Client: An arginine sits on a strand in the middle of this site's sequence, with more arginines in the helices and loops on either side. The target is an ArnR1-like winged helix-turn-helix domain-containing protein from a Candidatus Bathyarchaeota archaeon, and the binder is a nanobody.

Target: MSRGVRRKTILPETAEVFYKGRWIKASEIVPERVPKTKIEEARNEIVRRVISEIQSSSESSLTRPELIKICEDVSKERGLKRRVNYRFLLERGILGRLKGTRRYFLTEKAKEIYPELFAS

Starting nanobody: QVQLVESGGGLVQAGGSLRLSCAASRSIDNFVYIGWYRQAPGKQRELVADIDFQGNPDYADSVKGRFTIARDNAKNTAYLQMNSLKPEDTAVYYCNAEDFYYTEDGLWGQGTQVTVSS

Folding the sequences together gives this model.
């Protein structure tokens, strides 16, 4: 039987997959991740505020409490049930922690990803 | 609440070795970093070493090449191997960590004395 299956990243709707302890058709899987775009929109706003706050800061950096406050504020404004965590800023390389400090700084990668936020 | 339990300090002759341990009461997968500061009498507390959630170690210049930090996520423990100890390494060593998900400022152990005799 066919074919075409080696370079594919998307399963046919009739393909059977093992899901929650049994074999089902791929078309029968119901996604539970309804608010994914809502979370990513919040993350994008967090990035914008973090960059703005750092650029206006006399220390050109943020502390952990300041990061948490930005995340809390954005999460509340967008009606999210749980606070969006700042971990993604470090995972994506947008922020880095400077050696021997408790302060977080923008990386060059942040400028590469969000050049419009650094245009001045 | 997260607790850090330190062990491994003591008295050792110059040139000797000690291994400090810091065991956390929860998964260290959620720590931004875990490591040690030290404070000698009359001096400011200084970073010795830490290791971040991605496995990147950081060392004070005074200990590079002599100290090695590692983490064992399965045991929720960080280790500081201290080799070629010198009298100037004498201090109270404090385990320190920061959690991604809790709002409290950093977590601190109660400290363990390291004394290096000449």
């Amino acid at each position: 039987m066919s074919r075409g299956v080696r370079r594919k990243t998307i399963l046919p709707e009739t393909a059977e997959v093992f899901y929650k302890g049994r074999w089902i058709k791929a078309s029968e899987i119901v996604p539970e991740r309804v608010p994914k775009t809502k979370i990513e929109e919040a993350r994008n706003e967090i990035v914008r505020r973090v960059i703005s706050e750092i650029q206006s800061s006399s220390e050109s950096s943020l502390t952990r409490p300041e990061l948490i406050k930005i995340c809390e504020d954005v999460s509340k404004e967008r009606g999210l049930k749980r606070r969006v965590n700042y971990r993604f800023l470090l995972e994506r390389g947008i922020l880095g922690r400077l050696k021997g400090t408790r302060r977080y700084f923008l990386t060059e990668k942040a400028k590469e990803i969000y050049p419009e936020l650094f245009a001045s | 609440q997260v607790q850090l339990v330190e062990s491994g300090g003591g008295l050792v002759q110059a040139g000797g070795s000690l291994r400090l341990s810091c065991a956390a009461s929860r998964s260290i997968d959620n720590f931004v970093y875990i490591g040690w500061y030290r404070q000698a009498p009359g001096k400011q507390r200084e970073l010795v070493a830490d290791i971040d959630f991605q496995g990147n170690p950081d060392y004070a210049d005074s200990v590079k090449g002599r100290f090695t930090i590692a983490r064992d996520n399965a045991k929720n423990t960080a280790y500081l191997q201290m080799n070629s100890l010198k009298p100037e390494d004498t201090a109270v060593y404090y385990c320190n960590a920061e959690d991604f998900y809790y709002t409290e400022d950093g977590l601190w152990g109660q400290g363990t004395q390291v004394t290096v005799s000449s």

How do they meet?

Consultant: Every structure and outcome here is a computer prediction, with no laboratory measurement behind it. Numbering runs sequentially along each chain, not by an antibody scheme.

That arginine is the target's R97, which touches the binder's Y33 and forms a salt bridge with its D50. The binder's F53 and F100 lie against target L90, while binder E98 and D58 pair with target R64 and K99, respectively. The CDR3 backbone hydrogen-bonds to target R64, R83 and N85. Each candidate is compared with the reference, the best design up to that point.

Client: What do Y101D and E104G do in CDR3?

Consultant: The candidate is a better predicted binder and becomes the reference. Binder D101 keeps the tyrosine's backbone hydrogen bond to target R83, adds a salt bridge to it, and hydrogen-bonds to target N85. Binder position 104 only grazes target R64 either way. An acid plausibly suits this basic loop, but the two mutations share the credit.

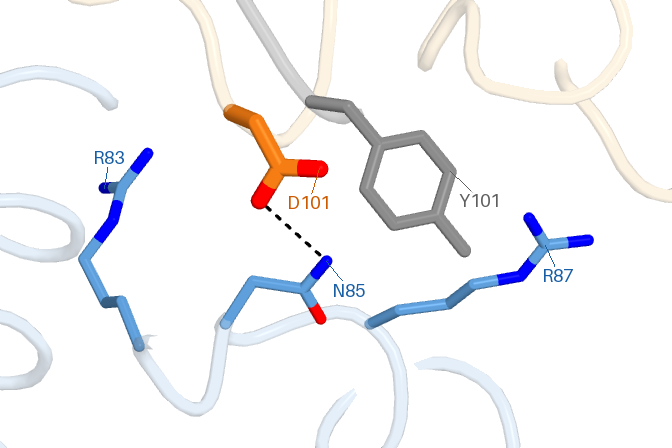
Y101D near target R83, N85 and R87, with the old side chain gray, the new one orange and target residues blue. Here and below, any dashes link polar atoms that lie close in one sampled model; the text follows the consensus of the predictions, so the two can differ.

Client: And V32Y in CDR1 with Y102V in CDR3?

Consultant: That ranks far worse, and the nanobody can no longer be placed reliably. Binder V32 only brushes target Y86 and Y104, so a tyrosine may be too bulky there. Binder Y102 bonds to target R64 through its backbone, which valine could disturb. Either mutation could be responsible.

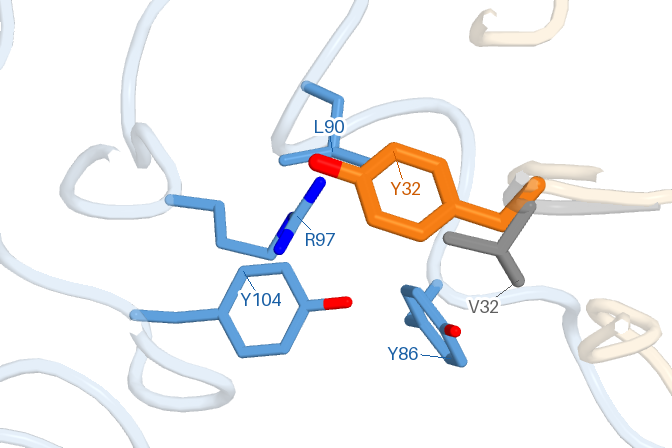
V32Y beside target Y86, L90, R97 and Y104.

Client: How about D29R in CDR1 and Q54Y in CDR2?

Consultant: The pair is computed to be strongly unfavorable, with no dependable binding geometry. Binder D29 has a backbone hydrogen bond to target R87, so an arginine there might meet repulsion. Binder Q54 sits at the fringe of target L90 and E91, and the tyrosine's part is unclear.

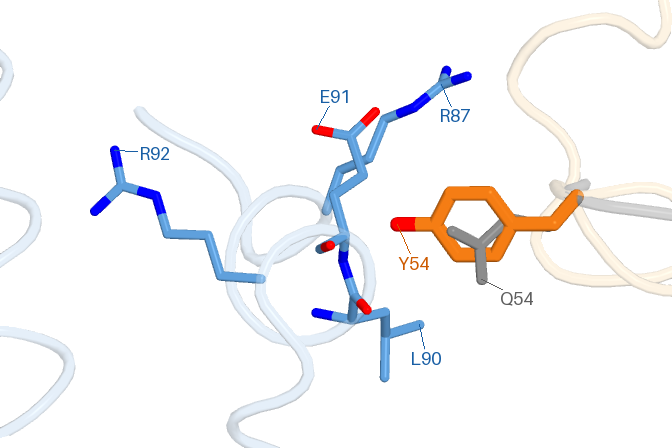
Q54Y laid onto the earlier design's pose, near target R87, L90, E91 and R92.

Client: What about P57I in CDR2 with E98D in CDR3?

Consultant: This is a poorer predicted binder. Binder position 57 loses its backbone hydrogen bond to target K99, perhaps because proline helps shape that stretch. Binder D98 still pairs with target R64 and also engages target R102, while binder D50 loses its own bridge to that arginine. The new salt bridge may merely replace the old.

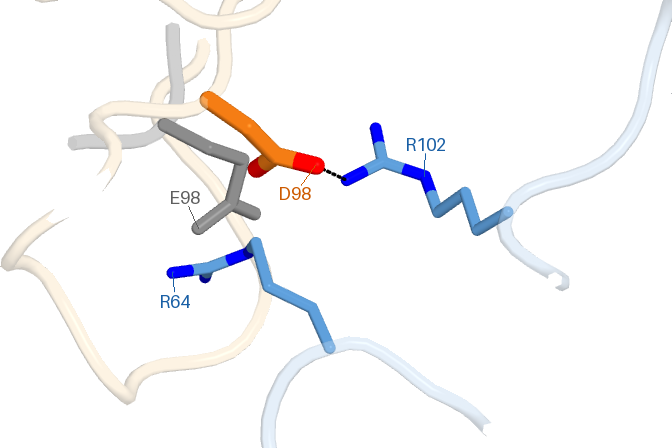
E98D with target R64 and R102.

Client: Suppose CDR2 takes F53Q and D58Q.

Consultant: The candidate ranks much worse, and its placement is uncertain. In the reference, binder F53 lies against target R87, L90 and E91, while binder D58 pairs with target R97, touches K99 and bonds to the G100 backbone. Removing both a hydrophobic ring and a charge probably weakens the loop's hold.

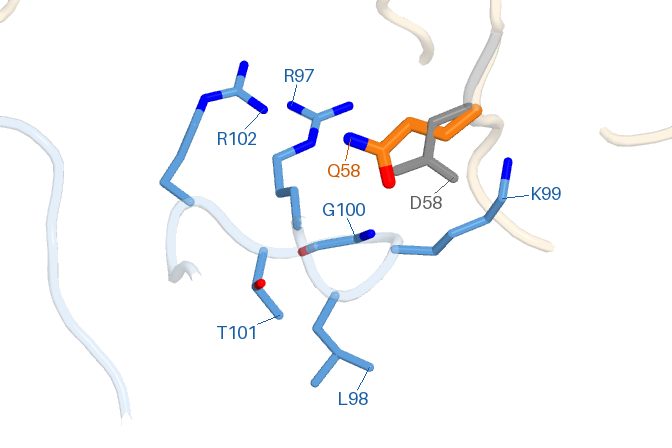
D58Q laid onto the earlier design's pose, with target R97, L98, K99, G100, T101 and R102.

Client: And E98D alongside Q54M?

Consultant: Together they are computed to be unfavorable. Binder M54 remains peripheral, just skimming target L90, and binder D98 keeps the contact and salt bridge with target R64. The contacts don't explain the drop. The shorter acid is a suspect, since both candidates carrying it fall behind, but it has a partner each time.

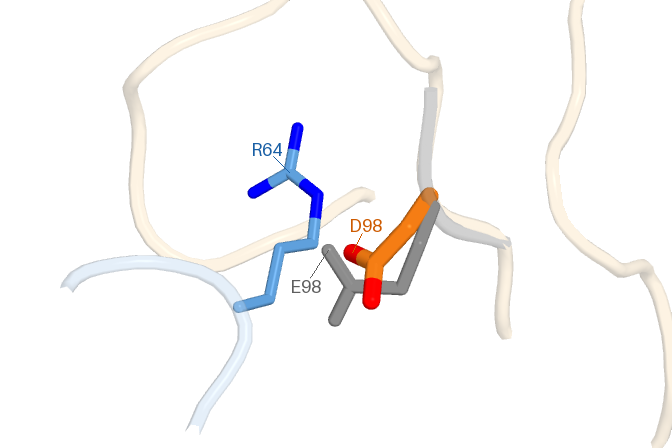
E98D at target R64, with the old binder laid onto the new pose.

Client: What happens with F53Y and D58K?

Consultant: They give a far poorer predicted binder that has no trustworthy pose. Tyrosine adds a hydroxyl to the binder ring that rests on target L90, and lysine puts a positive charge where the binder faces target R97 and K99. Repulsion is a reasonable guess, though the hydroxyl may also matter.

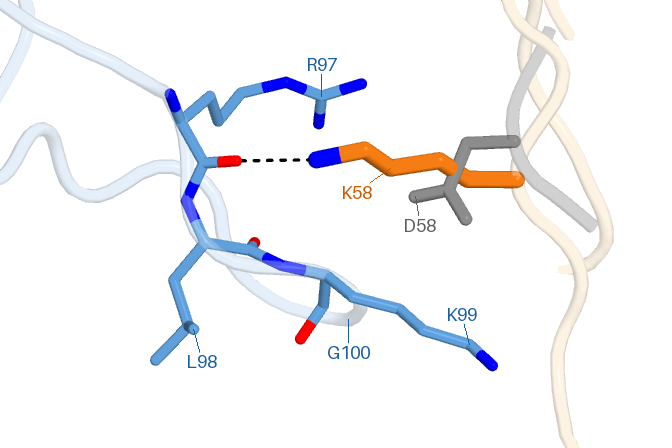
D58K near target R97, L98, K99 and G100.

Client: How does Y33V fare alone in CDR1?

Consultant: It ranks better and is carried forward as the reference. By this stage binder Y33 touches and hydrogen-bonds to target R102, and valine keeps only the touch. Meanwhile binder E98 gains contact and a salt bridge with that arginine, and binder T103 meets target I68. The smaller side chain may let the arginine reach the acid.

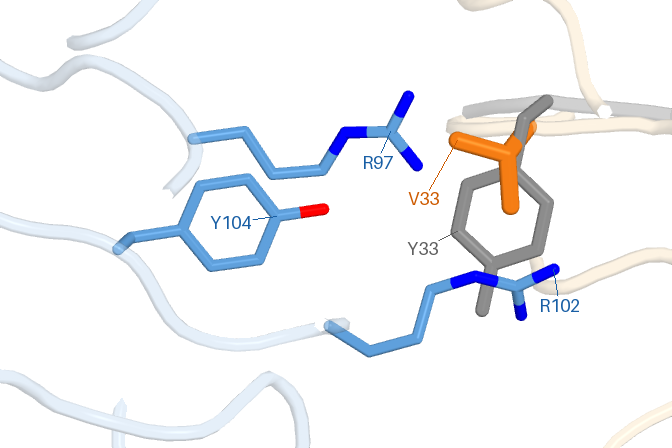
Y33V among target R97, R102 and Y104.

Client: And V32D next door?

Consultant: The ranking is essentially unchanged, so the reference stays. Binder D32 hydrogen-bonds to target Y86 and Y104 and rests against Y86, where valine has only glancing contact. However, binder V33 and D50 lose their contacts with target R102. The gains and losses may cancel.

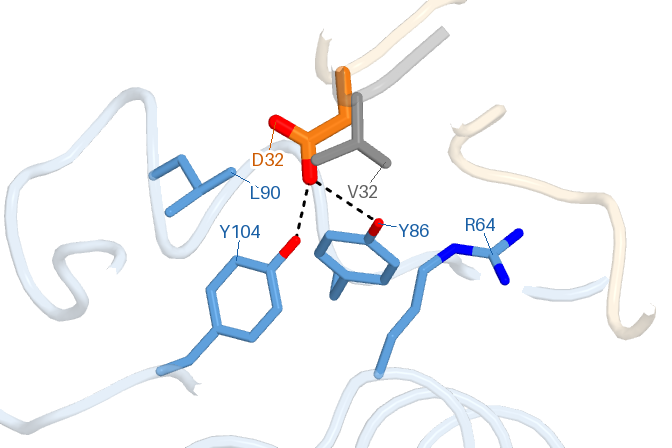
V32D with target R64, Y86, L90 and Y104.

Client: What of F53I in CDR2 with D99K in CDR3?

Consultant: That combination is computed to be very unfavorable, and no pose is convincing. Isoleucine is hydrophobic but lacks the flat ring that covers target R87, L90 and E91. Binder D99 has a backbone bond to target R64, so lysine would bring like charges together. Both explanations are plausible.

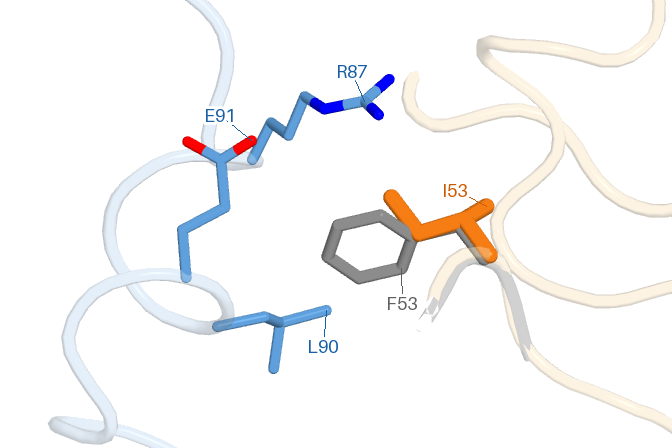
F53I laid onto the earlier design's pose, against target R87, L90 and E91.

Client: What if V32E comes with V33Y, restoring the tyrosine?

Consultant: The result is a better predicted binder and the new reference. Binder E32 hydrogen-bonds to target Y86 and Y104, nestles against both and L90, and forms a salt bridge with target R97. Binder Y33 lies against that arginine, and binder N30 gains a bond to target R87, although several contacts with target R102 go. Glutamate looks the likelier contributor, since valine at 33 outranks tyrosine earlier, but the two may cooperate.

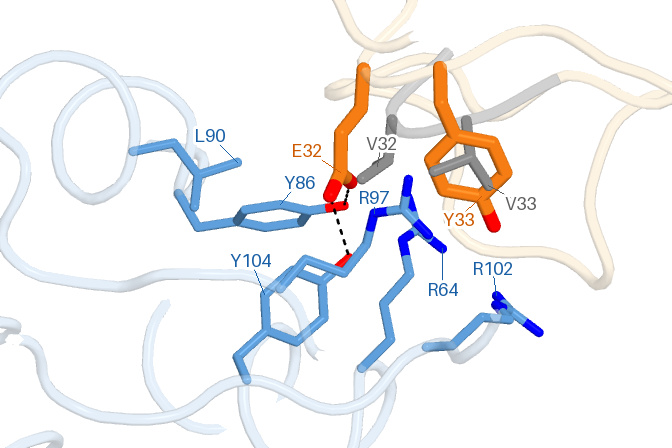
V32E and V33Y among target R64, Y86, L90, R97, R102 and Y104.

Client: What does E32D do by itself?

Consultant: It ranks worse. Binder D32 keeps the hydrogen bonds to both target tyrosines, but loses the salt bridge to target R97 and the snug fit against L90 and Y104. New bonds from binder Y33 and Y37 to target R102 don't make up for it. With charge unchanged, this suggests that glutamate's extra methylene supplies useful reach.

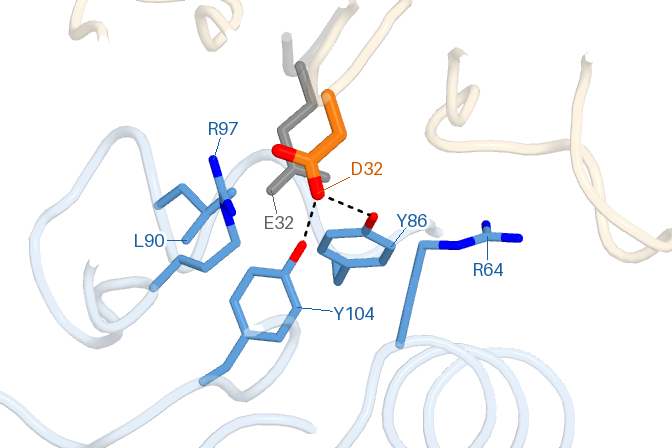
E32D with target R64, Y86, L90, R97 and Y104.

Client: And two leucines in CDR3, E98L and D105L?

Consultant: They are computed to be unfavorable. Binder L98 still lies against target R64 but cannot form the glutamate's salt bridges to R64 and R102. Binder position 105 hardly meets target R102 in either form, so the lost charge at 98 is the likelier cause.

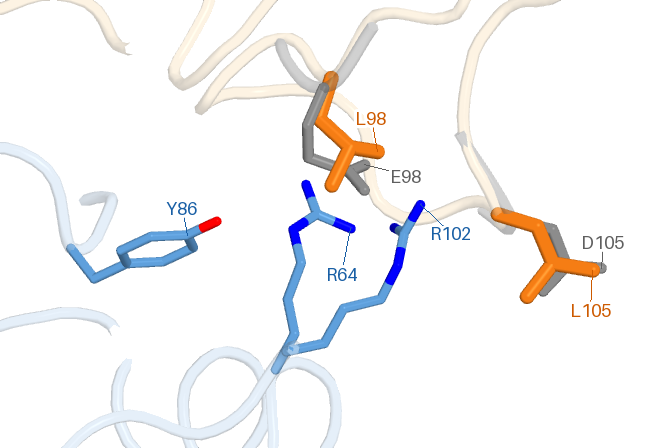
E98L and D105L near target R64, Y86 and R102.

Client: How does E32D do when paired with Y33L?

Consultant: It makes a poorer predicted binder than the reference. Binder L33 contacts target R97 and R102, and binder Y37 and D50 also engage R102. But binder D32 again falls short of target R97 and L90, and binder N30 loses its bond to target R87. Leucine apparently cannot compensate for the shorter acid.

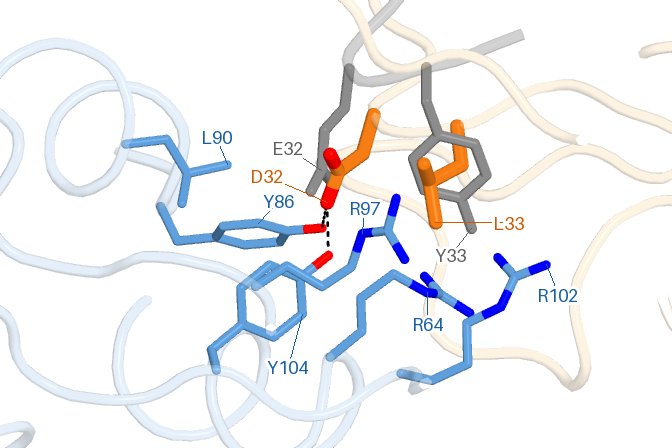
E32D and Y33L among target R64, Y86, L90, R97, R102 and Y104.

Client: What about D58Y in CDR2 with T103P in CDR3?

Consultant: This candidate ranks worse. Binder Y58 lies against target K99 as the aspartate does, and binder P103 settles onto target I68. The binder's framework K64 also ends up clear of the like-charged target K99. These contacts don't account for the decline, though losing an acid or stiffening CDR3 might.

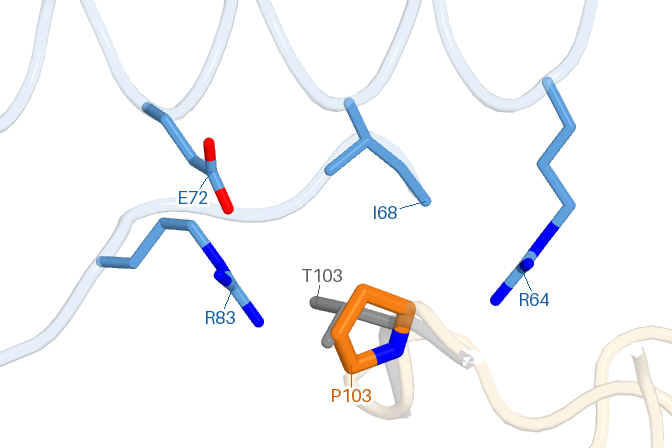
T103P near target R64, I68, E72 and R83.

Client: And Y33H in CDR1 with F53S in CDR2?

Consultant: That is a much poorer predicted binder, with its position on the target unresolved. Histidine alters the binder ring lying on target R97, and serine is too small to cover target R87, L90 and E91. Since binder position 33 retains a pose with valine or leucine, losing F53 is the stronger suspect.

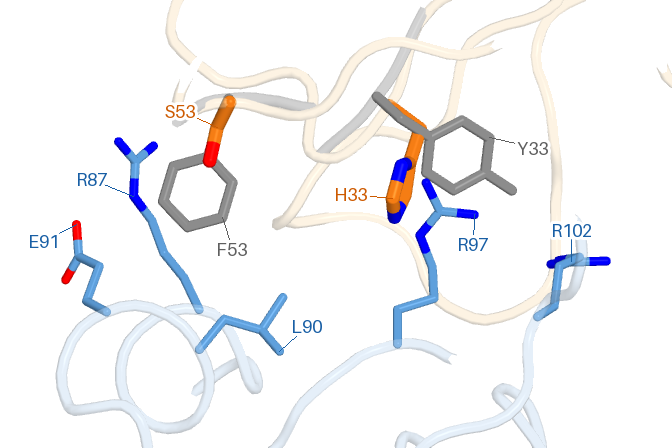
Y33H and F53S laid onto the earlier design's pose, with target R87, L90, E91, R97 and R102.

Client: Which design comes out best overall?

Consultant: The one carrying V32E, Y101D and E104G, with Y33 restored. It ranks far better than the start, and its interface is predicted with confidence.

Its sequence: QVQLVESGGGLVQAGGSLRLSCAASRSIDNFEYIGWYRQAPGKQRELVADIDFQGNPDYADSVKGRFTIARDNAKNTAYLQMNSLKPEDTAVYYCNAEDFDYTGDGLWGQGTQVTVSS

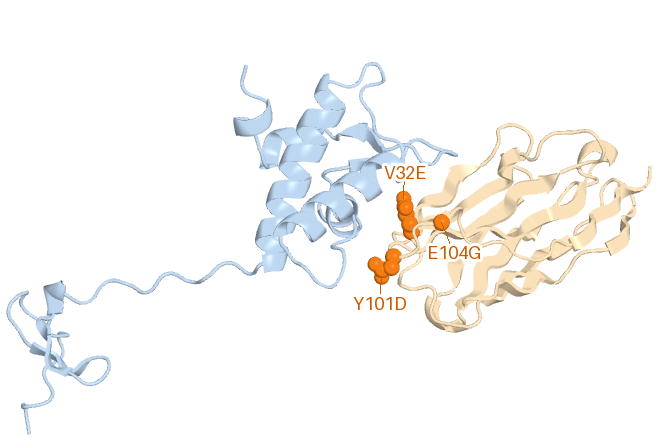
The whole final complex, with the target pale blue, the binder pale orange and side chains that differ from the start as orange spheres.

Client: So what does this target want from a binder?

Consultant: The predictions favor well-placed acids around an aromatic patch. The clearest preference is glutamate over aspartate at binder position 32, where it reaches target R97 while bonding to Y86 and Y104. The favored design also has binder D50 paired with target R97, binder E98 with target R64 and R102, and binder D101 bonded to target R83 and N85. Its CDR3 backbone holds target R64 through binder D99 and Y102.

Binder F53 and F100 cover the area around target R87 and L90. Every candidate replacing F53 loses its reliable pose, though always with a second mutation, and F100 is never varied. Binder position 33 seems more adaptable, with the preferred side chain perhaps depending on its neighbor at 32.

On evidence from paired mutations, the predictions argue against positive charges at binder positions 29, 58 and 99, a bulky ring at 32, and shortening or neutralizing binder E98.